Changes to a nanobody against a Rhodothermus marinus nucleotidyltransferase family protein

Target sequence: MQTNTVELAEVLRQAVAILKAFGVRKVVLFGSAARGKPEISLQLGDLDLACEGLPATRFFEALGRLLRTLPIPVDLIDLEDPALPQTLRARVLQEGIILYEEDTPDAASVGN

Starting nanobody sequence: QVQLVESGGGVVQAGGSLRLSCAASGSLDNLVAMAWYRQAPGNVRRLVAAIIPALGRINYEDSVRGRFTISRDNAENTVSLQMNSLKPEDTAIYYCNVARFDPRRNSLQHSWGQGTQVTVSS

Computed backbone of the complex, before any changes:
């Protein structure tokens, strides 16, 4: 993975760009609360992404595009799926890092 | 690996301002985000604001948008939170956070400060 001097910034930009092309309104990066328990973690070693605004009929197409395009494994969850476990939804919303949200006017320069 | 030292908390009257600072030391390789979270009594820790350097983005929780400003000083590896127009509901322990991708473990790793108390009196 690290080989691999993978430029994380480019991976995140590509992930956001792919999901925006499917019409998502929000992309969240989250850490697995189940780290250290592989049998209940779906994302051990994966880039863990969640989204809102992805039509359910396009979920596997979007996941497939991420997996084919990105240089590291990806897991994707749909925050609007009524079958999503409530504890996972809460964890993502409380601890996640929003990478993209439609109509977010607060972008500002980073650094100096 | 990353050590975070927060400062700037305290007691302030409603309508007042505070500035929190967090100095990060150690390696910031594979940085995803620098952020502030807060935890009010009886509640879970929640994001307040985050900088995502790779995407040039800054995010705010809705209740602080327009009142709080997160900023980063790359030369000193410091992330700050300017908090204006403070309200009693902003009372919480504020935590500095750095999120980094750890390629050896293939996981997102969070480093946390010990927290600094902010109390807003009416």
């Amino acid at each position: 993975m690290q080989t691999n001097t993978v430029e994380l910034a480019e991976v995140l930009r590509q992930a956001v760009a792919i999901l925006k092309a499917f019409g998502v309104r929000k992309v969240v990066l989250f850490g697995s609360a189940a780290r250290g328990k592989p049998e209940i973690s779906l994302q051990l070693g994966d880039l863990d992404l969640a989204c809102e605004g992805l039509p359910a009929t396009r979920f596997f197409e979007a996941l497939g595009r991420l997996l084919r395009t990105l240089p590291i494994p990806v897991d994707l969850i749909d925050l609007e799926d009524p079958a999503l476990p409530q504890t996972l939804r809460a964890r993502v919303l409380q601890e996640g890092i929003i990478l993209y949200e439609e109509d977010t006017p607060d972008a500002a320069s980073v650094g100096n | 690996q990353v050590q975070l030292v927060e400062s700037g908390g305290g007691v302030v009257q409603a309508g007042g301002s505070l500035r929190l600072s967090c100095a990060a030391s150690g390696s910031l390789d594979n940085l995803v985000a620098m952020a502030w979270y807060r935890q009010a009594p009886g509640n879970v820790r929640r994001l307040v604001a985050a900088i995502i350097p790779a995407l040039g983005r800054i995010n705010y929780e809705d209740s602080v948008r327009g009142r709080f400003t997160i900023s980063r000083d790359n030369a000193e590896n410091t992330v700050s939170l300017q908090m204006n127009s403070l309200k009693p509901e902003d009372t919480a322990i504020y935590y500095c956070n750095v999120a980094r991708f750890d390629p050896r473990r293939n996981s997102l790793q969070h480093s946390w400060g010990q927290g600094t108390q902010v109390t807003v009196s009416s």

The starting site combined a helical face of the target, bearing L8, A9, L12 and R13, with strands bearing L29 and I97 through Y100. The nanobody's CDR1 lay against L29 and I97, CDR2 spanned the helix and the I97 strand, and CDR3 reached L8, L29, F30 and G45. Both chains are numbered sequentially, without an antibody numbering scheme. Every structure and outcome here was computed, and none was measured in a laboratory.

Each candidate was made from the running best, initially the starting nanobody, and compared with it. All changes were in the binder.

With I51H and G56K made in CDR2, recognition of the target was predicted to deteriorate. I51 had rested against V110 in the target's tail, while G56 had only grazed A107. The candidate could not be placed reliably on the target, so its contacts were unknown. Either a polar ring at a hydrophobic contact or the loss of a flexible glycine could have been responsible.

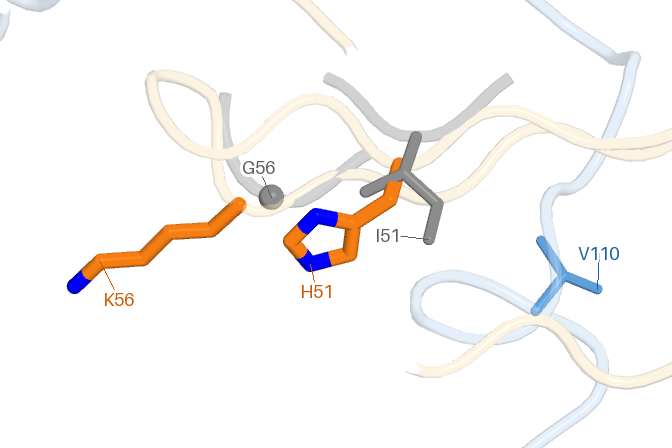
I51H and G56K near target V110, with old side chains in gray, new ones in orange and target residues in blue. Only one of the repeated predictions is pictured each time, with dashes for its possible hydrogen bonds; the description keeps to bonds found in a majority of the models.

The CDR2 pair I52L and P53K was computed to be unfavorable. I52 had lain against the target's I97, and P53 had no consistent partner. No dependable binding arrangement emerged. Altered branching and removal of proline's backbone constraint might each have reshaped the loop, but their effects could not be separated.

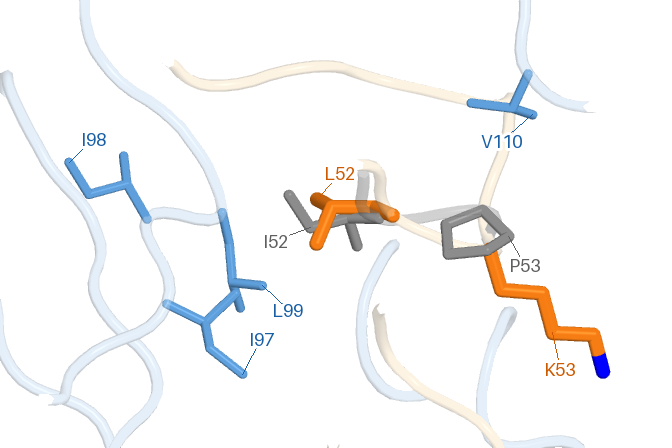
I52L and P53K laid onto the earlier pose, with target I97, I98, L99 and V110.

According to the prediction, P103N in CDR3 made the binder no better or worse at holding the target. The proline had made no lasting contact, and asparagine only brushed the target's M1, Q2 and G45. The binder shifted, and its V44, F101 and N106 left target Q94, L8 and G45, respectively. Proline thus seemed dispensable, but a small polar replacement offered no net gain, and the starting design stayed.

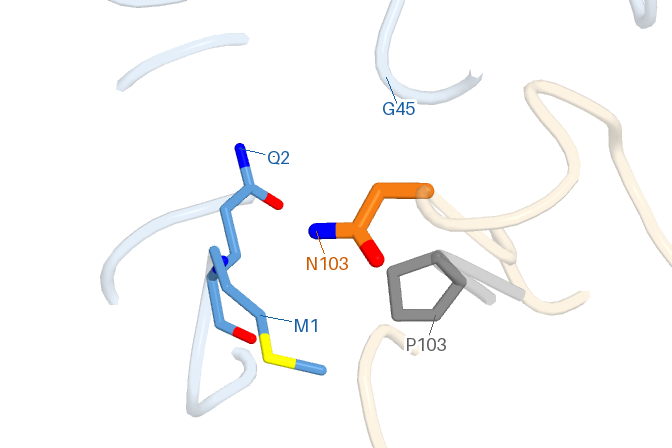
P103N with target M1, Q2 and G45, the old binder laid onto the new pose.

The candidate with A54G and R57H in CDR2 showed poorer predicted binding. A54 had touched the target's A9 and hydrogen-bonded through its backbone to R13, while R57 had lain against Y100. The model found no convincing placement afterward. Both changes shortened side chains that touched the target, and neither could be blamed alone.

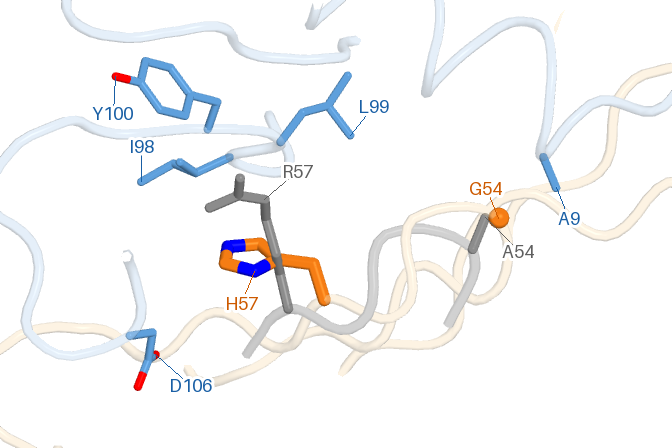
A54G and R57H with target A9, I98, L99, Y100 and D106.

For L55G in CDR2, the model expected binding to fall. The leucine had bridged the target's helix and strand by contacting L12, R13 and L99, and without it the binder's position became uncertain. This single change suggested that hydrophobic bulk here helped anchor the loop, although glycine's added flexibility may also have mattered.

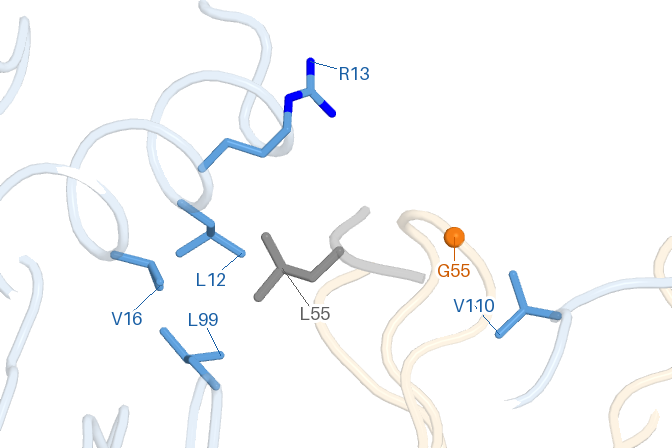
L55G laid onto the earlier pose, with target L12, R13, V16 and L99.

P103F in CDR3 seemed, in the prediction, to help binding greatly. Where proline had found no regular partner, phenylalanine settled against the target's V6, L8 and I72. Since asparagine had brought no benefit, the gain probably came from covering this hydrophobic patch with a large nonpolar ring, beyond any effect of removing proline. This candidate became the running best.

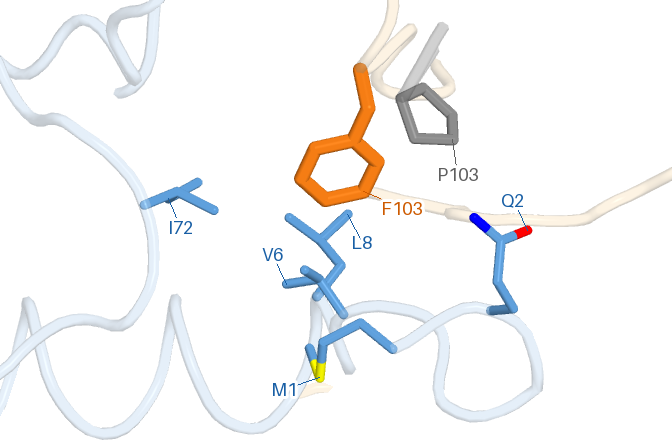
P103F with target M1, Q2, V6, L8 and I72.

Once I58L in CDR2 and F101Y in CDR3 were added, predicted recognition improved. Position 58 went from no stable contact in the running best to a light touch on the target's D106. F101 had contacted target L8 and L47, whereas Y101 contacted L29 and L47 and hydrogen-bonded to the backbone of D46. The binder's R105 and N106 also gained backbone hydrogen bonds to target S32, while N106 left G45.

Tyrosine offered the more obvious explanation, retaining an aromatic ring while adding a hydroxyl able to bond to the target's backbone. Neither change was tried alone, however, so the credit belonged to the pair. Both were carried forward with P103F as the running best.

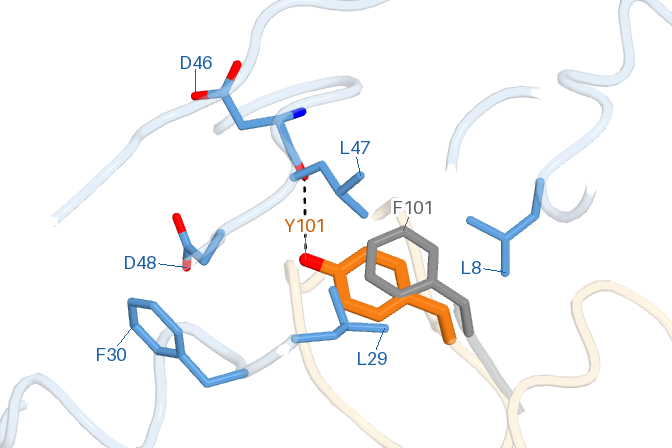
F101Y with target L8, L29, F30, D46, L47 and D48.

V32I in CDR1 was computed to be strongly unfavorable. Valine had sat against the target's L29 and I97. Isoleucine kept L29 but traded I97 for L8 and L12, and the binder shifted. Its L55 moved from target V16 to L12, and Y101 exchanged L29 for L8 and lost its bond to D46. A new hydrogen bond from binder Y37 to the backbone of E95 did not compensate. The space apparently suited valine closely enough that one extra carbon disturbed neighboring loops.

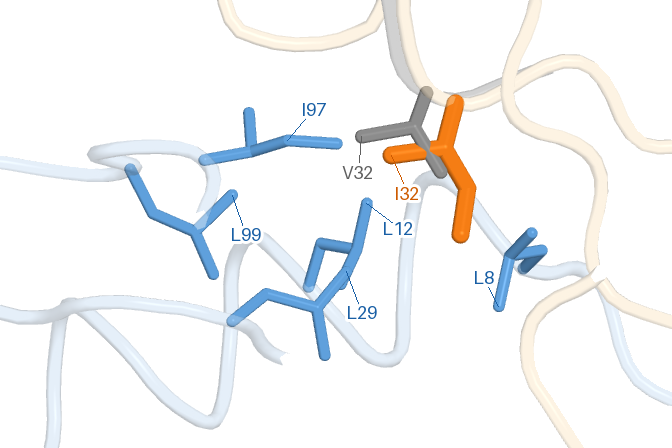
V32I with target L8, L12, L29, I97 and L99.

Combining V32I with I52V in CDR2 made the binder much worse at holding the target, according to the prediction. I32 kept target L29 and I97 this time and added L8, while V52 skimmed I97 through L99 as isoleucine had. Still, binder L55 lost V16, and R105 and N106 lost their bonds to S32. Trimming position 52 did not rescue the larger residue at 32, and retaining I97 was evidently not enough.

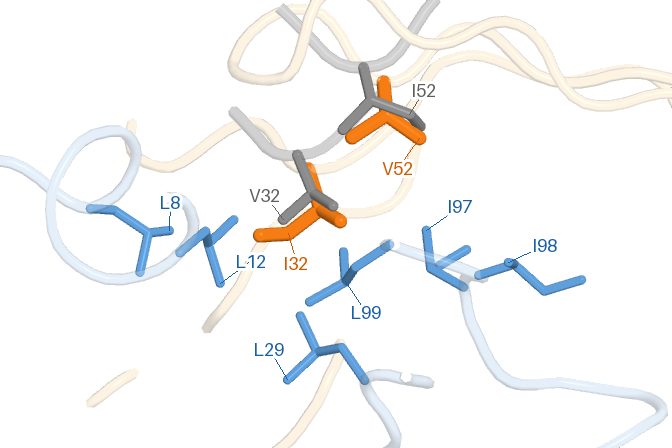
V32I and I52V with target L8, L12, L29, I97, I98 and L99.

The G56E candidate, changed in CDR2, showed weaker modelled binding. Neither glycine nor glutamate engaged the target consistently, so the contacts did not explain the result. The loop may have needed a backbone shape that glycine adopts easily, which would also fit the earlier candidate containing G56K.

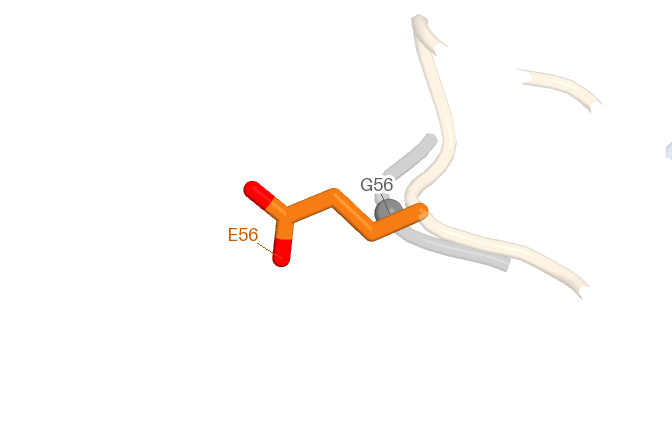
G56E, with no target residue close enough to be drawn.

For R57V in CDR2, the model expected binding to fall sharply. In the running best, arginine extended along the target's L99, Y100 and E101, whereas valine only just reached L99. Length probably mattered, since arginine's chain can lie along nonpolar and aromatic surfaces. Its positive charge may also have suited E101, though no salt bridge was identified.

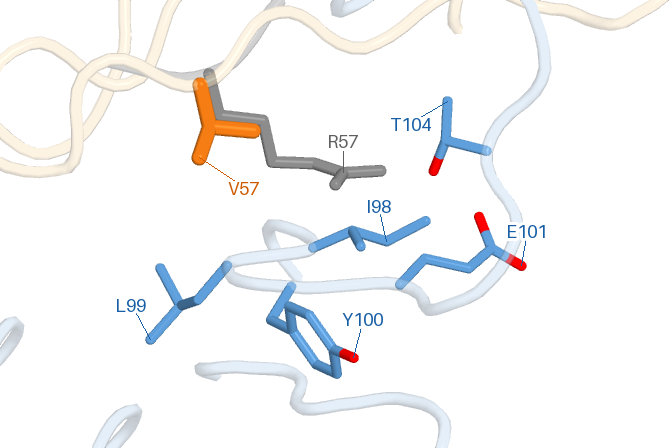
R57V with target I98, L99, Y100, E101 and T104.

N30G in CDR1, together with R57V, seemed to hurt predicted binding badly. Position 30 remained peripheral, grazing target T5 and L8 instead of V6 and L8. V57 made only faint contacts with I98, L99 and the tail. As the binder moved, it gained contacts with target E95, L99 and L12, but its V32 lost I97, L55 lost V16 and Y101 lost L29. R57V had been very costly alone, so the share due to N30G was unclear.

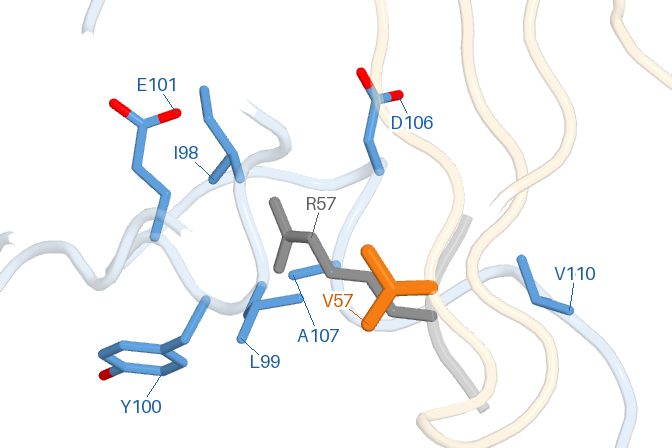
R57V with target I98 through E101 and tail residues D106, A107 and V110.

With N30G and V32I both made in CDR1, recognition was predicted to deteriorate markedly. G30 replaced asparagine's light contacts with a backbone hydrogen bond to target T5, and I32 again left I97 for L8 and L12. The shifted binder picked up contacts with target L99 and G31, but lost those from L55 to V16, Y101 to L29 and R105 to S32. The new bond and extra flexibility apparently could not accommodate isoleucine.

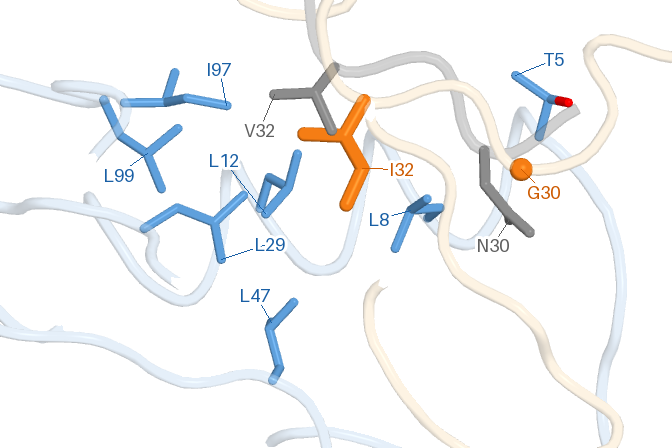
N30G and V32I with target T5, L8, L12, L29 and I97.

The CDR2 pair I52V and R57V was computed to be unfavorable. V52 made firmer contact with target L99 than isoleucine had, but V57 lost Y100 and E101. The binder slid, its framework Y37 and R46 meeting target E95 and Q94, while V32 traded I97 for L8, L55 lost V16 and Y101 lost L29. The decline was milder than with R57V alone, so I52V may have softened it, though not enough to match the running best.

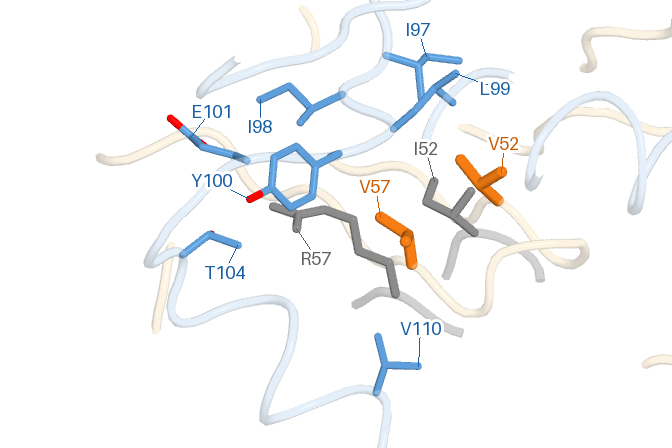
I52V and R57V with target I97 through E101, T104 and V110.

According to the prediction, R105T and L108Y in CDR3 left the binder far worse at holding the target. R105 had bonded through its backbone to target S32, and L108 had nestled against L29, F30 and I97. The candidate had no trustworthy placement. Tyrosine may have crowded that hydrophobic site, or threonine may have altered the loop's backbone, and the pair could not distinguish these explanations.

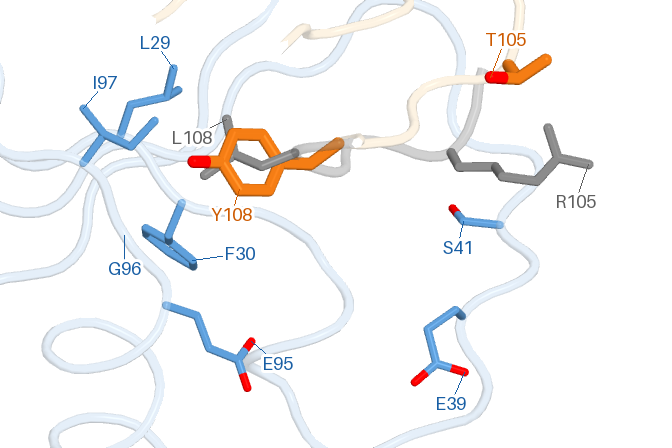
R105T and L108Y laid onto the earlier pose, with target L29, F30, E39 and I97.

The candidate carrying V32I and R57V showed much poorer predicted binding. I32 once more exchanged target I97 for L8 and L12, and V57 merely brushed I98 and L99. In the displaced binder, framework Y37 and L47 hydrogen-bonded to target E95 and Q94, while the loops lost contacts from L55 to V16, Y101 to L29 and R105 to S32. Added framework contacts again seemed a poor substitute for well-seated loops.

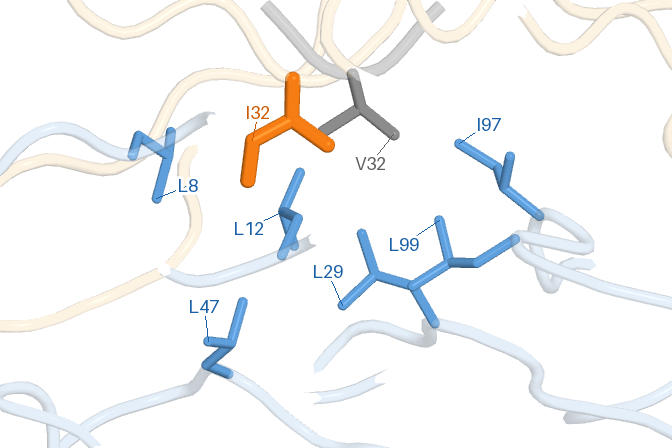
V32I with target L8, L12, L29, L47, I97 and L99.

For N30G alone, the model expected binding to fall. Asparagine had only skimmed the target's V6 and L8, and glycine kept a faint touch on L8. Yet the binder shifted, and although its F103 regained V6, R105 and N106 lost their bonds to S32 and L108 lost I97. N30 may therefore have supported the arrangement of the loops more than it held the target directly.

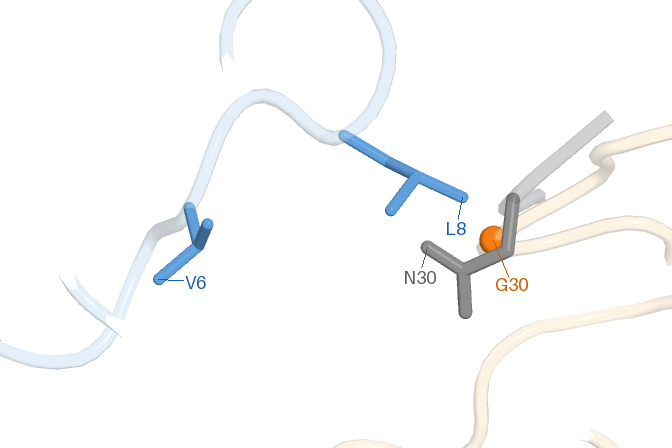
N30G with target V6 and L8.

The best design overall carried I58L, F101Y and P103F. It was predicted to bind far better than the starting nanobody, and its interface was modelled with moderate confidence.

Final nanobody sequence: QVQLVESGGGVVQAGGSLRLSCAASGSLDNLVAMAWYRQAPGNVRRLVAAIIPALGRLNYEDSVRGRFTISRDNAENTVSLQMNSLKPEDTAIYYCNVARYDFRRNSLQHSWGQGTQVTVSS

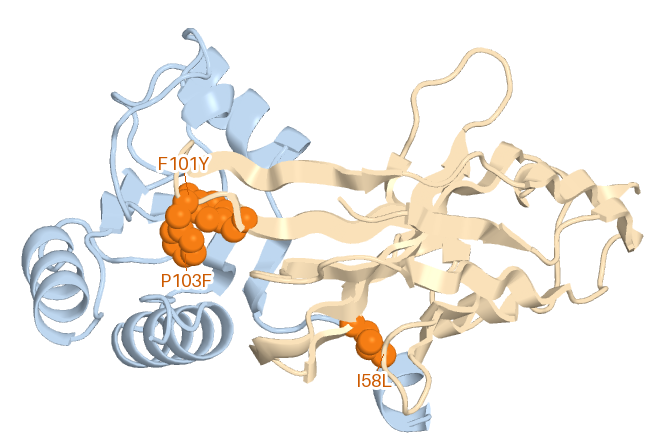
The whole final complex, with the target in pale blue, the binder in pale orange and side chains differing from the start as orange spheres.

The predictions favored a binder that covered the target's hydrophobic surface with closely fitted side chains. In CDR3, that meant a large nonpolar ring at 103 against target L8 and I72, and tyrosine at 101 against L29 and L47 with a bond to D46, the latter tested only alongside L58. The favored loop also held backbone bonds from 105 and 106 to target S32, and leucine at 108 against L29, F30 and I97. In CDR1, the preference was for compact valine at 32, beside target L29 and I97. In CDR2, it was for leucine at 55 between helix and strand and a long arginine at 57 along target L99 through E101, with A54 and N59 bonding to R13 and I98.

The predictions argued against enlarging position 32, shortening 55 or 57, and replacing N30 or G56 merely because they made little contact. New contacts generally did not pay when they came at the cost of the binder's hold on target V16, L29 or S32.